Biochemist: What surface does this minibinder cover on its target, NADH dehydrogenase [ubiquinone] 1 alpha subcomplex subunit 5?

The target sequence is: MAGLLKKTTGLVGLAVSQNPHERLGNLYVKILSCLQRIPQDAAYRKYTEQLISERFNHVKTEPDVGKLEKKINAGQIEEVIAQAEAELSLSRKMVEWKAWEPLIEEAPANQWKWPI

The 67-residue starting binder is: SDPAFAGLSKEEKMMLLEMLRQMFEMGLFKYEAAREANKGDKKKVAMLDRMAKKHLQYVANMMKKVQ

Here is the predicted structure of the unmutated complex.
Amino acid sequence: MAGLLKKTTGLVGLAVSQNPHERLGNLYVKILSCLQRIPQDAAYRKYTEQLISERFNHVKTEPDVGKLEKKINAGQIEEVIAQAEAELSLSRKMVEWKAWEPLIEEAPANQWKWPI
Amino acid sequence: SDPAFAGLSKEEKMMLLEMLRQMFEMGLFKYEAAREANKGDKKKVAMLDRMAKKHLQYVANMMKKVQ
């Protein structure tokens, strides 16, 4: 969620979409394409592909934004768009670093706490 | 799959997988913010990159154990 602030609202990057179906659809296509570069047996790909495919199907079959929000059940449509942007960024990092591969080194003792 | 998670229902496993996915995103968000704040410090950026990669690998391994 980078600094996409607009001077017209307090909403970070969320105020601009007039076509949420188109924006979500484009994001989901990009995520699914990125996932194709990850092995089919990787747990991240399996879970994420299932989730995104289900949401994409809602986008394709539900024209009403209010009903779409309820079917996805992950907040307002602007929040869902932000979640998709974050997922795209994550999927790209998963590919860049091949993060599905096993750790060679032991995990840090406080792995649940981000070390930064 | 890992025996520690074998007693969980399918619904419980799916909830855990979603929690792990959210940990991915939170970790990456923090990494990106810290990297931007320190972009002039090459040693710290390199350390942040290494730590972020290990975090992603750790969470991905946990997802494999749950699944």
């Amino acid at each position: 969620m980078a600094g996409l602030l607009k001077k017209t609202t307090g909403l970070v990057g969320l105020a601009v979409s007039q076509n949420p179906h188109e924006r979500l659809g484009n994001l989901y296509v990009k995520i699914l394409s990125c996932l194709q570069r990850i092995p089919q047996d990787a747990a991240y790909r399996k879970y994420t592909e299932q989730l995104i495919s289900e949401r994409f199907n809602h986008v394709k079959t539900e024209p009403d934004v209010g009903k779409l929000e309820k079917k996805i059940n992950a907040g307002q449509i602007e929040e869902v768009i932000a979640q998709a942007e974050a997922e795209l960024s994550l999927s790209r990092k998963m590919v860049e670093w091949k993060a599905w591969e096993p750790l060679i080194e032991e995990a840090p003792a406080n792995q649940w706490k981000w070390p930064i | 799959s890992d025996p520690a998670f074998a007693g969980l229902s399918k619904e419980e496993k799916m909830m855990l997988l979603e929690m792990l996915r959210q940990m991915f995103e939170m970790g990456l968000f923090k990494y990106e913010a810290a990297r931007e704040a320190n972009k002039g410090d090459k040693k710290k950026v390199a350390m942040l990159d290494r730590m972020a990669k290990k975090h992603l690998q750790y969470v991905a391994n946990m997802m494999k154990k749950v699944q």

Structural biologist: Its two helices lie across a largely helical surface, where the target's Tyr44, Tyr47, Leu90, Met94 and Trp97 sit among charged residues such as Glu87 and Lys93, and they reach the loop beyond. All the structures and binding effects we discuss are computed, not measured in a laboratory.

Biochemist: Call the best design at each point the parent sequence. Is the binder mutant Lys53Tyr a gain, a loss or neutral for binding?

Structural biologist: A large predicted loss. Lys53, in helix 2, rests against the target's Trp97, and with tyrosine the binder cannot be placed reliably. A rigid ring may fit poorly where a flexible chain lay.

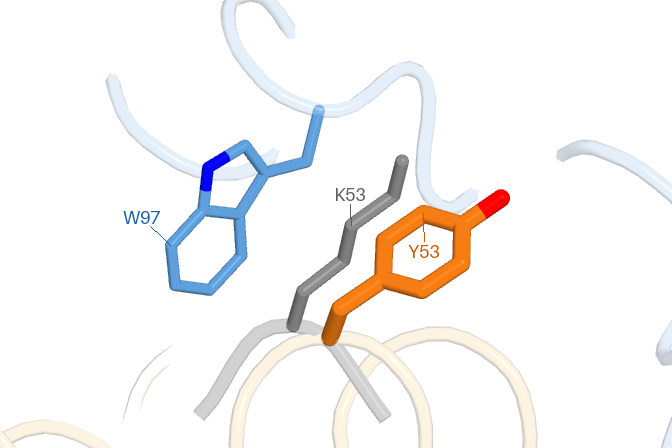
Lys53Tyr beside target Trp97, with the old side chain in gray, the new one in orange and the target residue in blue. Throughout, dashed lines are the polar contacts of just the one model drawn; the description keeps to bonds found in a majority of the models.

Biochemist: How does Tyr58Leu fare against the parent sequence?

Structural biologist: About equally, by prediction. Leucine keeps this helix 2 position's contact with target Leu103 and adds Trp112. Elsewhere, binder Met51 and Lys54 reach target Gln111, and binder Leu28 meets target Ser89. The extra contacts bring no clear benefit, so the swap is not kept.

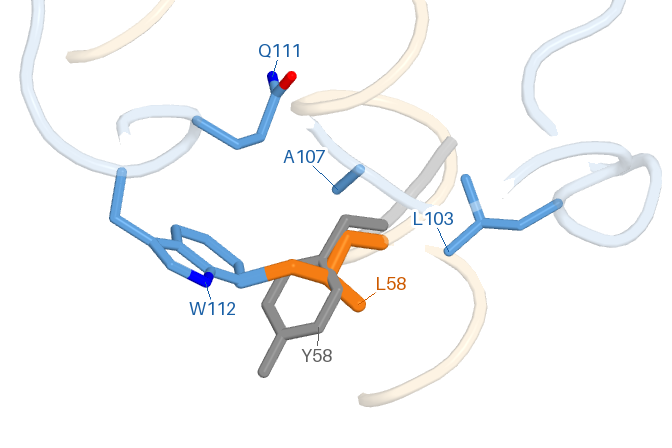
Tyr58Leu with target Leu103, Ala107, Gln111 and Trp112.

Biochemist: What does Leu56Asp do to binding?

Structural biologist: It is predicted to weaken it greatly. Leu56, in helix 2, nestles among the target's Leu90, Lys93, Met94, Trp97 and Ala99, and the mutant has no dependable bound arrangement. Burying a carboxylate in such greasy surroundings probably costs too much.

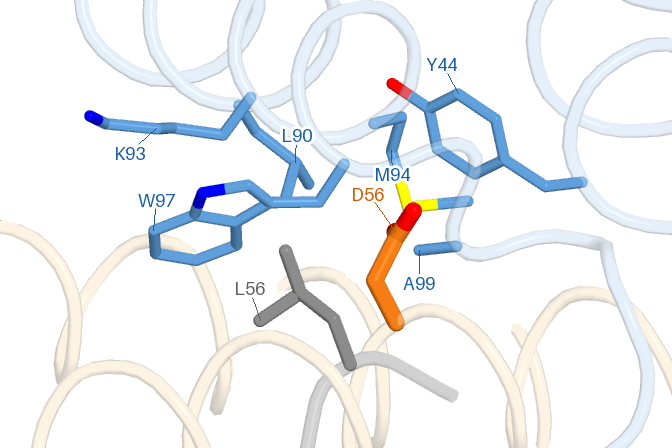
Leu56Asp laid onto the parent's pose, among target Tyr44, Leu90, Lys93, Met94, Trp97 and Ala99.

Biochemist: Is binding lost with Gln57Phe?

Structural biologist: Yes, predicted binding declines. Gln57, in helix 2, touches target Ala99 and Leu103. Phenylalanine keeps these and adds Trp97, Lys98 and Glu101, so the contacts alone don't explain the decline. Perhaps this partly charged loop prefers a flexible neighbour with a polar tip.

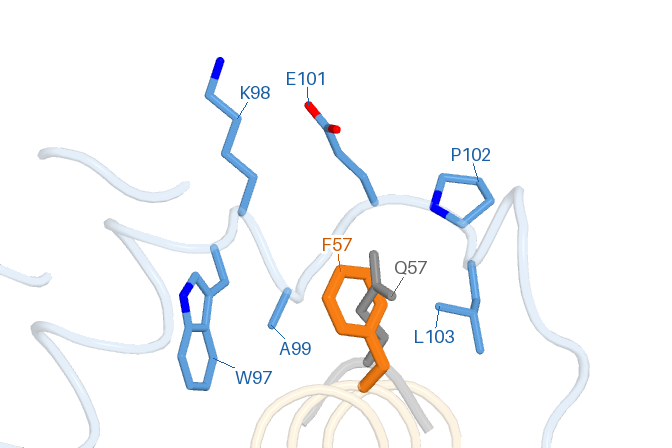
Gln57Phe with target Trp97, Lys98, Ala99, Glu101 and Leu103.

Biochemist: Can Ala52Lys out-bind the parent sequence?

Structural biologist: No, it falls far short in the prediction. Ala52 sets its methyl group from helix 2 against target Trp97, whereas the lysine mutant yields no convincing complex. There is probably too little room for a long, charged side chain.

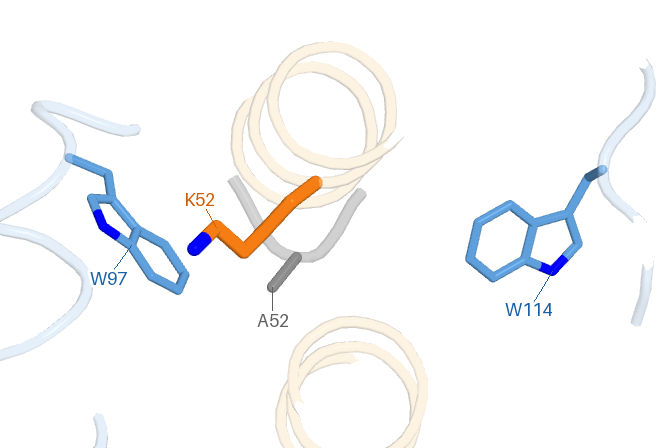
Ala52Lys with target Trp97 and Trp114.

Biochemist: Does binding get worse or better with Leu20Ile?

Structural biologist: Worse, the prediction says. Neither residue at this helix 1 position holds a steady contact with the target, so the interface offers no explanation. Isoleucine branches close to the backbone and generally suits helices less well, which might matter here.

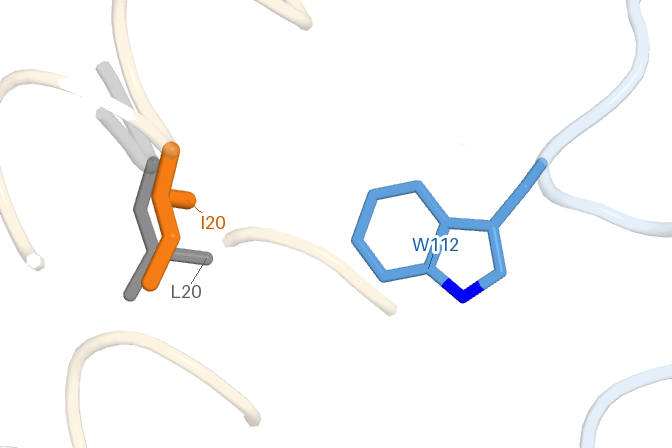
Leu20Ile with target Trp112.

Biochemist: Would you label Phe24His a gain, a loss or neutral?

Structural biologist: A large predicted gain, and this mutant becomes the parent sequence. Phe24, in helix 1, lies against target Tyr44, Leu90 and Met94. Histidine keeps Leu90 and Met94 but leaves Tyr44, while binder Leu28 picks up target Ser89. The smaller, more polar ring may let the helix seat better, though the contacts hardly account for so large an effect.

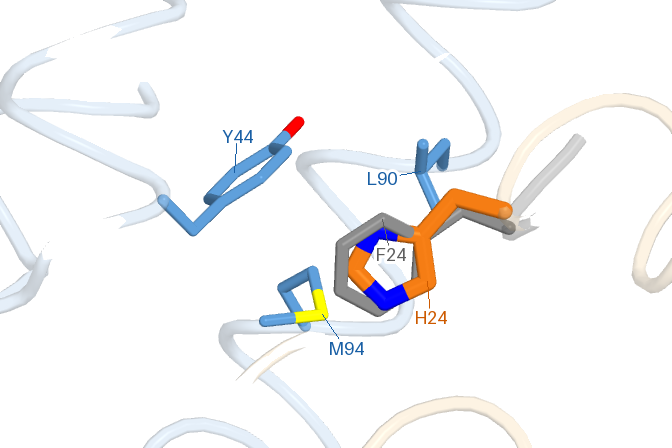
Phe24His with target Tyr44, Leu90 and Met94.

Biochemist: How does Arg21Gln compare with that new parent?

Structural biologist: It is predicted to fare about equally. Arg21, in helix 1, leans on target Tyr47 and Leu51 and forms a salt bridge with Glu87, but sits near the target's positive Arg55. Glutamine touches target Tyr44 and Tyr47 and hydrogen-bonds to Thr48 and Glu87, while binder Glu18 loses its hydrogen bond to Tyr47. The gains and losses plausibly cancel, and arginine stays.

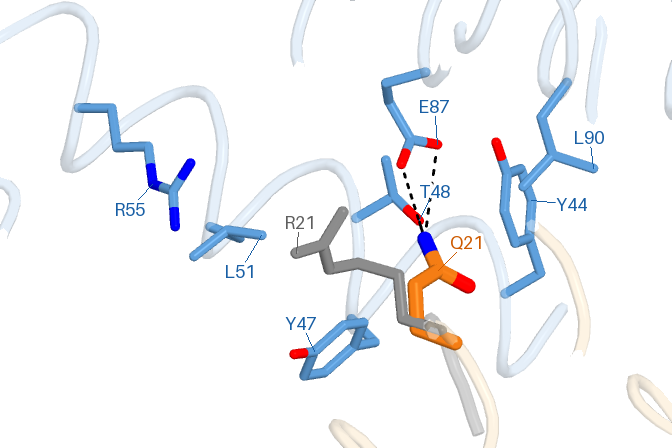
Arg21Gln with target Tyr44, Tyr47, Thr48, Leu51, Arg55 and Glu87.

Biochemist: What effect does Gln67Phe have on binding?

Structural biologist: It sharply weakens predicted binding. Gln67, the binder's terminal residue just past helix 2, meets target Ala43 and Lys46. With phenylalanine, the binder's placement becomes uncertain. This edge may favor a polar group, although such modest contacts leave the size of the loss unexplained.

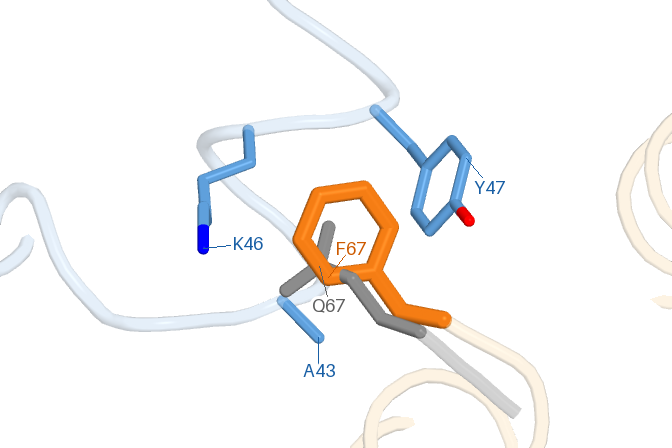
Gln67Phe with target Ala43, Lys46 and Tyr47.

Biochemist: Does Arg21Tyr cost any binding?

Structural biologist: Yes, computed binding declines steeply. Arginine's salt bridge to target Glu87 is gone, and no trustworthy complex emerges. Since glutamine is tolerated, the charge itself seems dispensable. More likely the site needs a flexible polar chain that can reach Glu87, and a stiff ring cannot adapt.

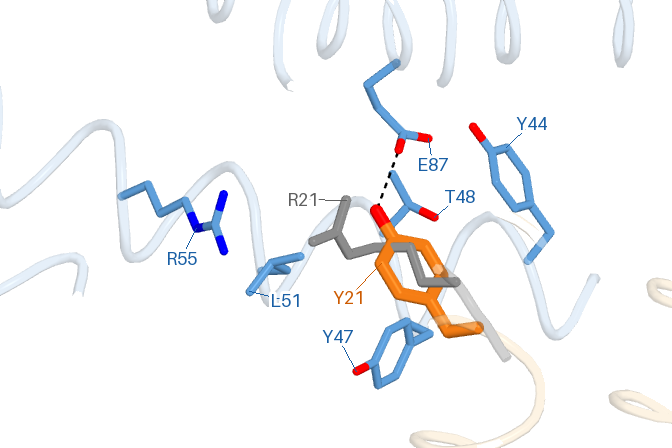
Arg21Tyr with target Tyr44, Tyr47, Leu51, Arg55 and Glu87.

Biochemist: Can Met51Arg bind more tightly than the parent sequence?

Structural biologist: No, the prediction is a tie. Met51, in helix 2, rests on Trp114 in the target's tail. Arginine trades that for hydrogen bonds, from its own backbone to target Gln111 and from its side chain to the backbone of target Lys113. The exchange looks even, and it is not carried forward.

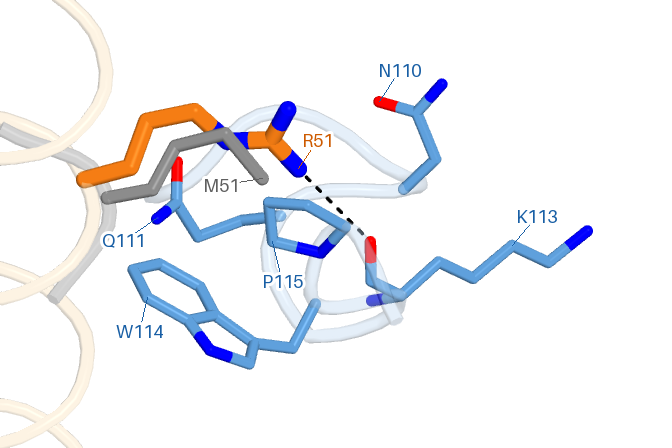
Met51Arg with target Gln111, Lys113 and Trp114.

Biochemist: And is binding worse or better with Met51Lys?

Structural biologist: Most likely neither, as modelled. Lysine keeps the contact with target Trp114, reaches Ile116 and makes the backbone hydrogen bond to Gln111, while binder His55 loses touch with Trp114. The position seems to accept various long, flexible chains. Methionine stays.

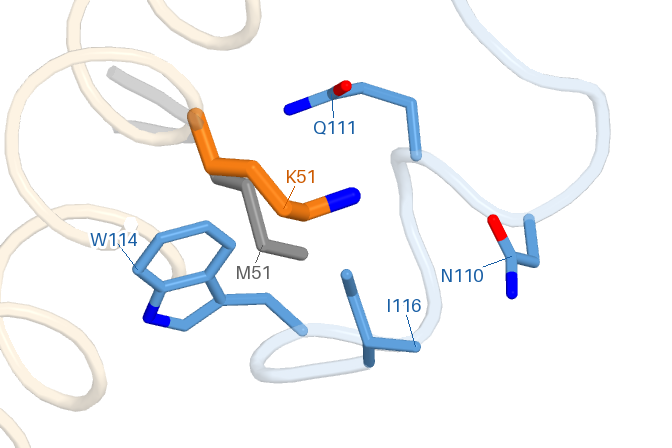
Met51Lys with target Asn110, Gln111, Trp114 and Ile116.

Biochemist: Gain, loss or neutral for Leu28Gly?

Structural biologist: A large computed loss. Leu28 extends from helix 1 onto target Ser89, Leu90 and Lys93, and the glycine mutant has no well-defined position on the target. Glycine removes the hydrophobic side chain and tends to loosen helices, and either effect could be responsible.

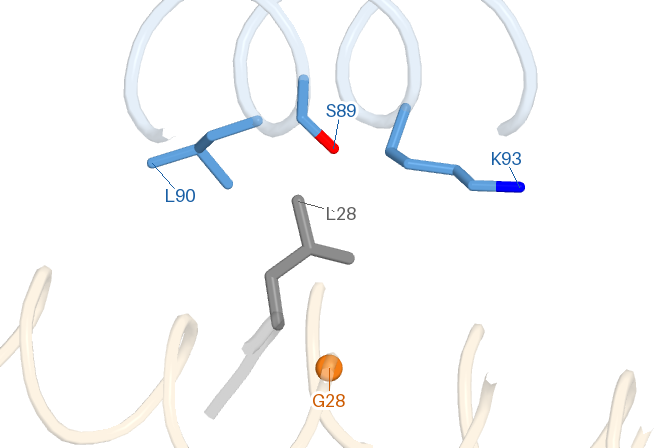
Leu28Gly with target Ser89, Leu90 and Lys93.

Biochemist: How does the Glu25Leu mutant fare?

Structural biologist: It fares better in the prediction. Glu25, in helix 1, touches target Ala86 but puts its negative charge near the target's Glu87. Leucine lies against Ala86, Glu87 and Leu90, probably relieving repulsion while adding hydrophobic contact. That apparently outweighs losing the hydrogen bond from binder Glu32 to target Ser89. The swap joins Phe24His in the parent sequence.

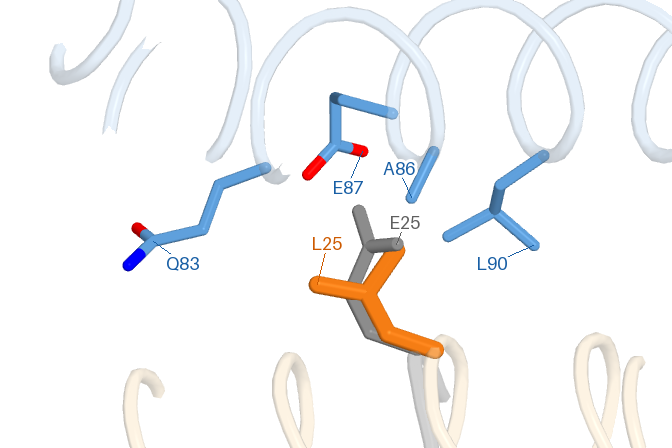
Glu25Leu with target Gln83, Ala86, Glu87 and Leu90.

Biochemist: What does Leu17Met do to binding?

Structural biologist: Nothing notable; predicted binding holds steady. Both side chains reach from helix 1 to target Tyr47, although binder Met63 loses contact with that ring in the mutant. Either hydrophobic residue seems adequate, and leucine remains.

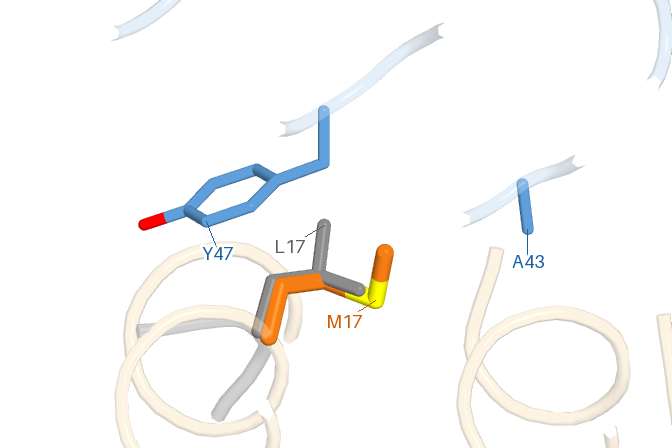
Leu17Met with target Ala43 and Tyr47.

Biochemist: Is binding lost with Gly27Ser?

Structural biologist: No, it is expected to be preserved. Glycine and serine alike only graze target Trp114 from helix 1, so the small added side chain appears neither to help nor to obstruct. The parent keeps glycine.

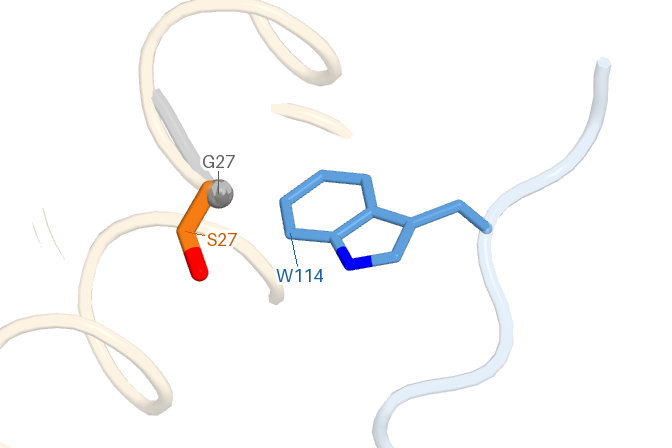
Gly27Ser with target Trp114.

Biochemist: Can Gln57Lys out-bind the parent sequence?

Structural biologist: No, they tie in the prediction. In this parent, Gln57 touches target Ala99 and Leu103 and hydrogen-bonds to the backbone of Glu101. Lysine keeps the packing without that bond. Set beside phenylalanine's result, this suggests that a flexible, polar-tipped chain matters more than the bond itself. Glutamine stays.

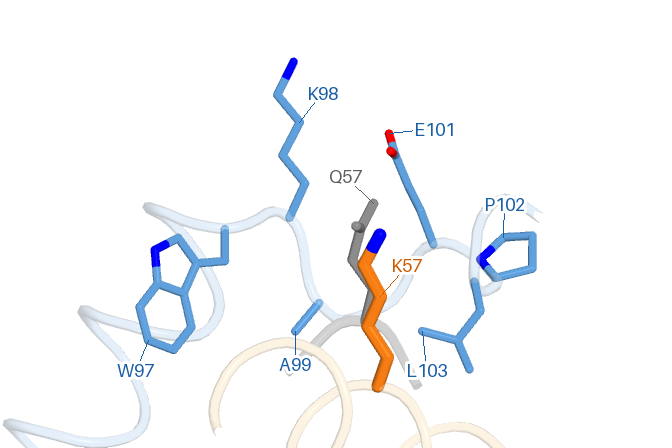
Gln57Lys with target Trp97, Ala99, Glu101 and Leu103.

Biochemist: Does binding get worse or better with Tyr58Leu in the current parent?

Structural biologist: Most likely neither, according to the prediction. Tyrosine now contacts target Ala107, while leucine contacts Leu103 instead. As in the starting binder, either seems able to find a partner on the loop, and the swap is not kept.

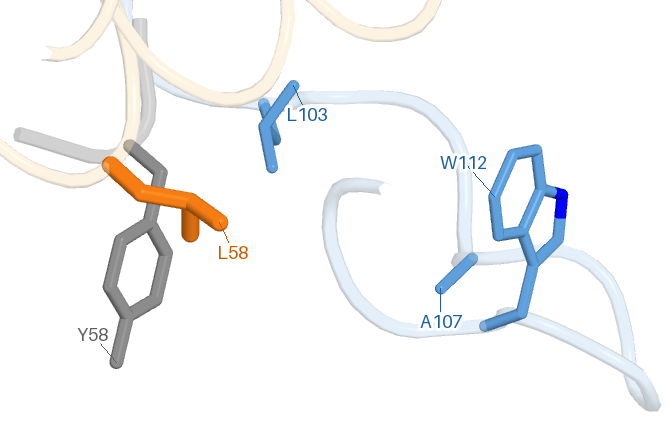
Tyr58Leu with target Leu103, Ala107 and Trp112.

Biochemist: Which design comes out best overall?

Structural biologist: The Phe24His/Glu25Leu mutant, which is predicted to bind far better than the start and has a confidently modelled interface.

Its sequence is: SDPAFAGLSKEEKMMLLEMLRQMHLMGLFKYEAAREANKGDKKKVAMLDRMAKKHLQYVANMMKKVQ

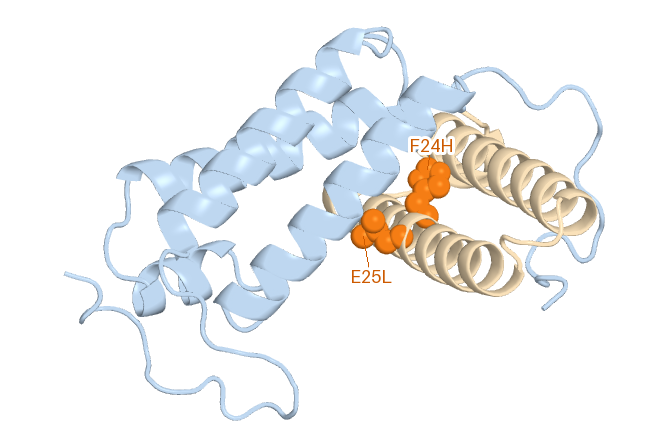
The whole final complex, with the target in pale blue, the binder in pale orange and the Phe24His/Glu25Leu side chains as orange spheres.

Biochemist: So what does this target want from a binder?

Structural biologist: The predictions favor a closely fitted, mostly hydrophobic center, with binder Leu28 and Leu56 covering the target helix around Leu90 and Lys93. Beside them, histidine is preferred to phenylalanine at binder position 24, and leucine to glutamate at 25, near the target's acidic Glu87. Against target Trp97, they favor a small residue at 52 and a flexible one at 53, as alanine and lysine provide.

Around that center, binder positions 21 and 57 suit flexible chains with polar ends, and 17 takes leucine or methionine against target Tyr47. Positions 27, 51 and 58 tolerate the swaps tried without benefiting. The predictions argue against tyrosine at 21 or 53, phenylalanine at 57 or 67, isoleucine at 20, glycine at 28, a long charged chain at 52 and an acid at 56. Overall, they favor side chains matched to the local space and charge over ones that simply touch more of the target.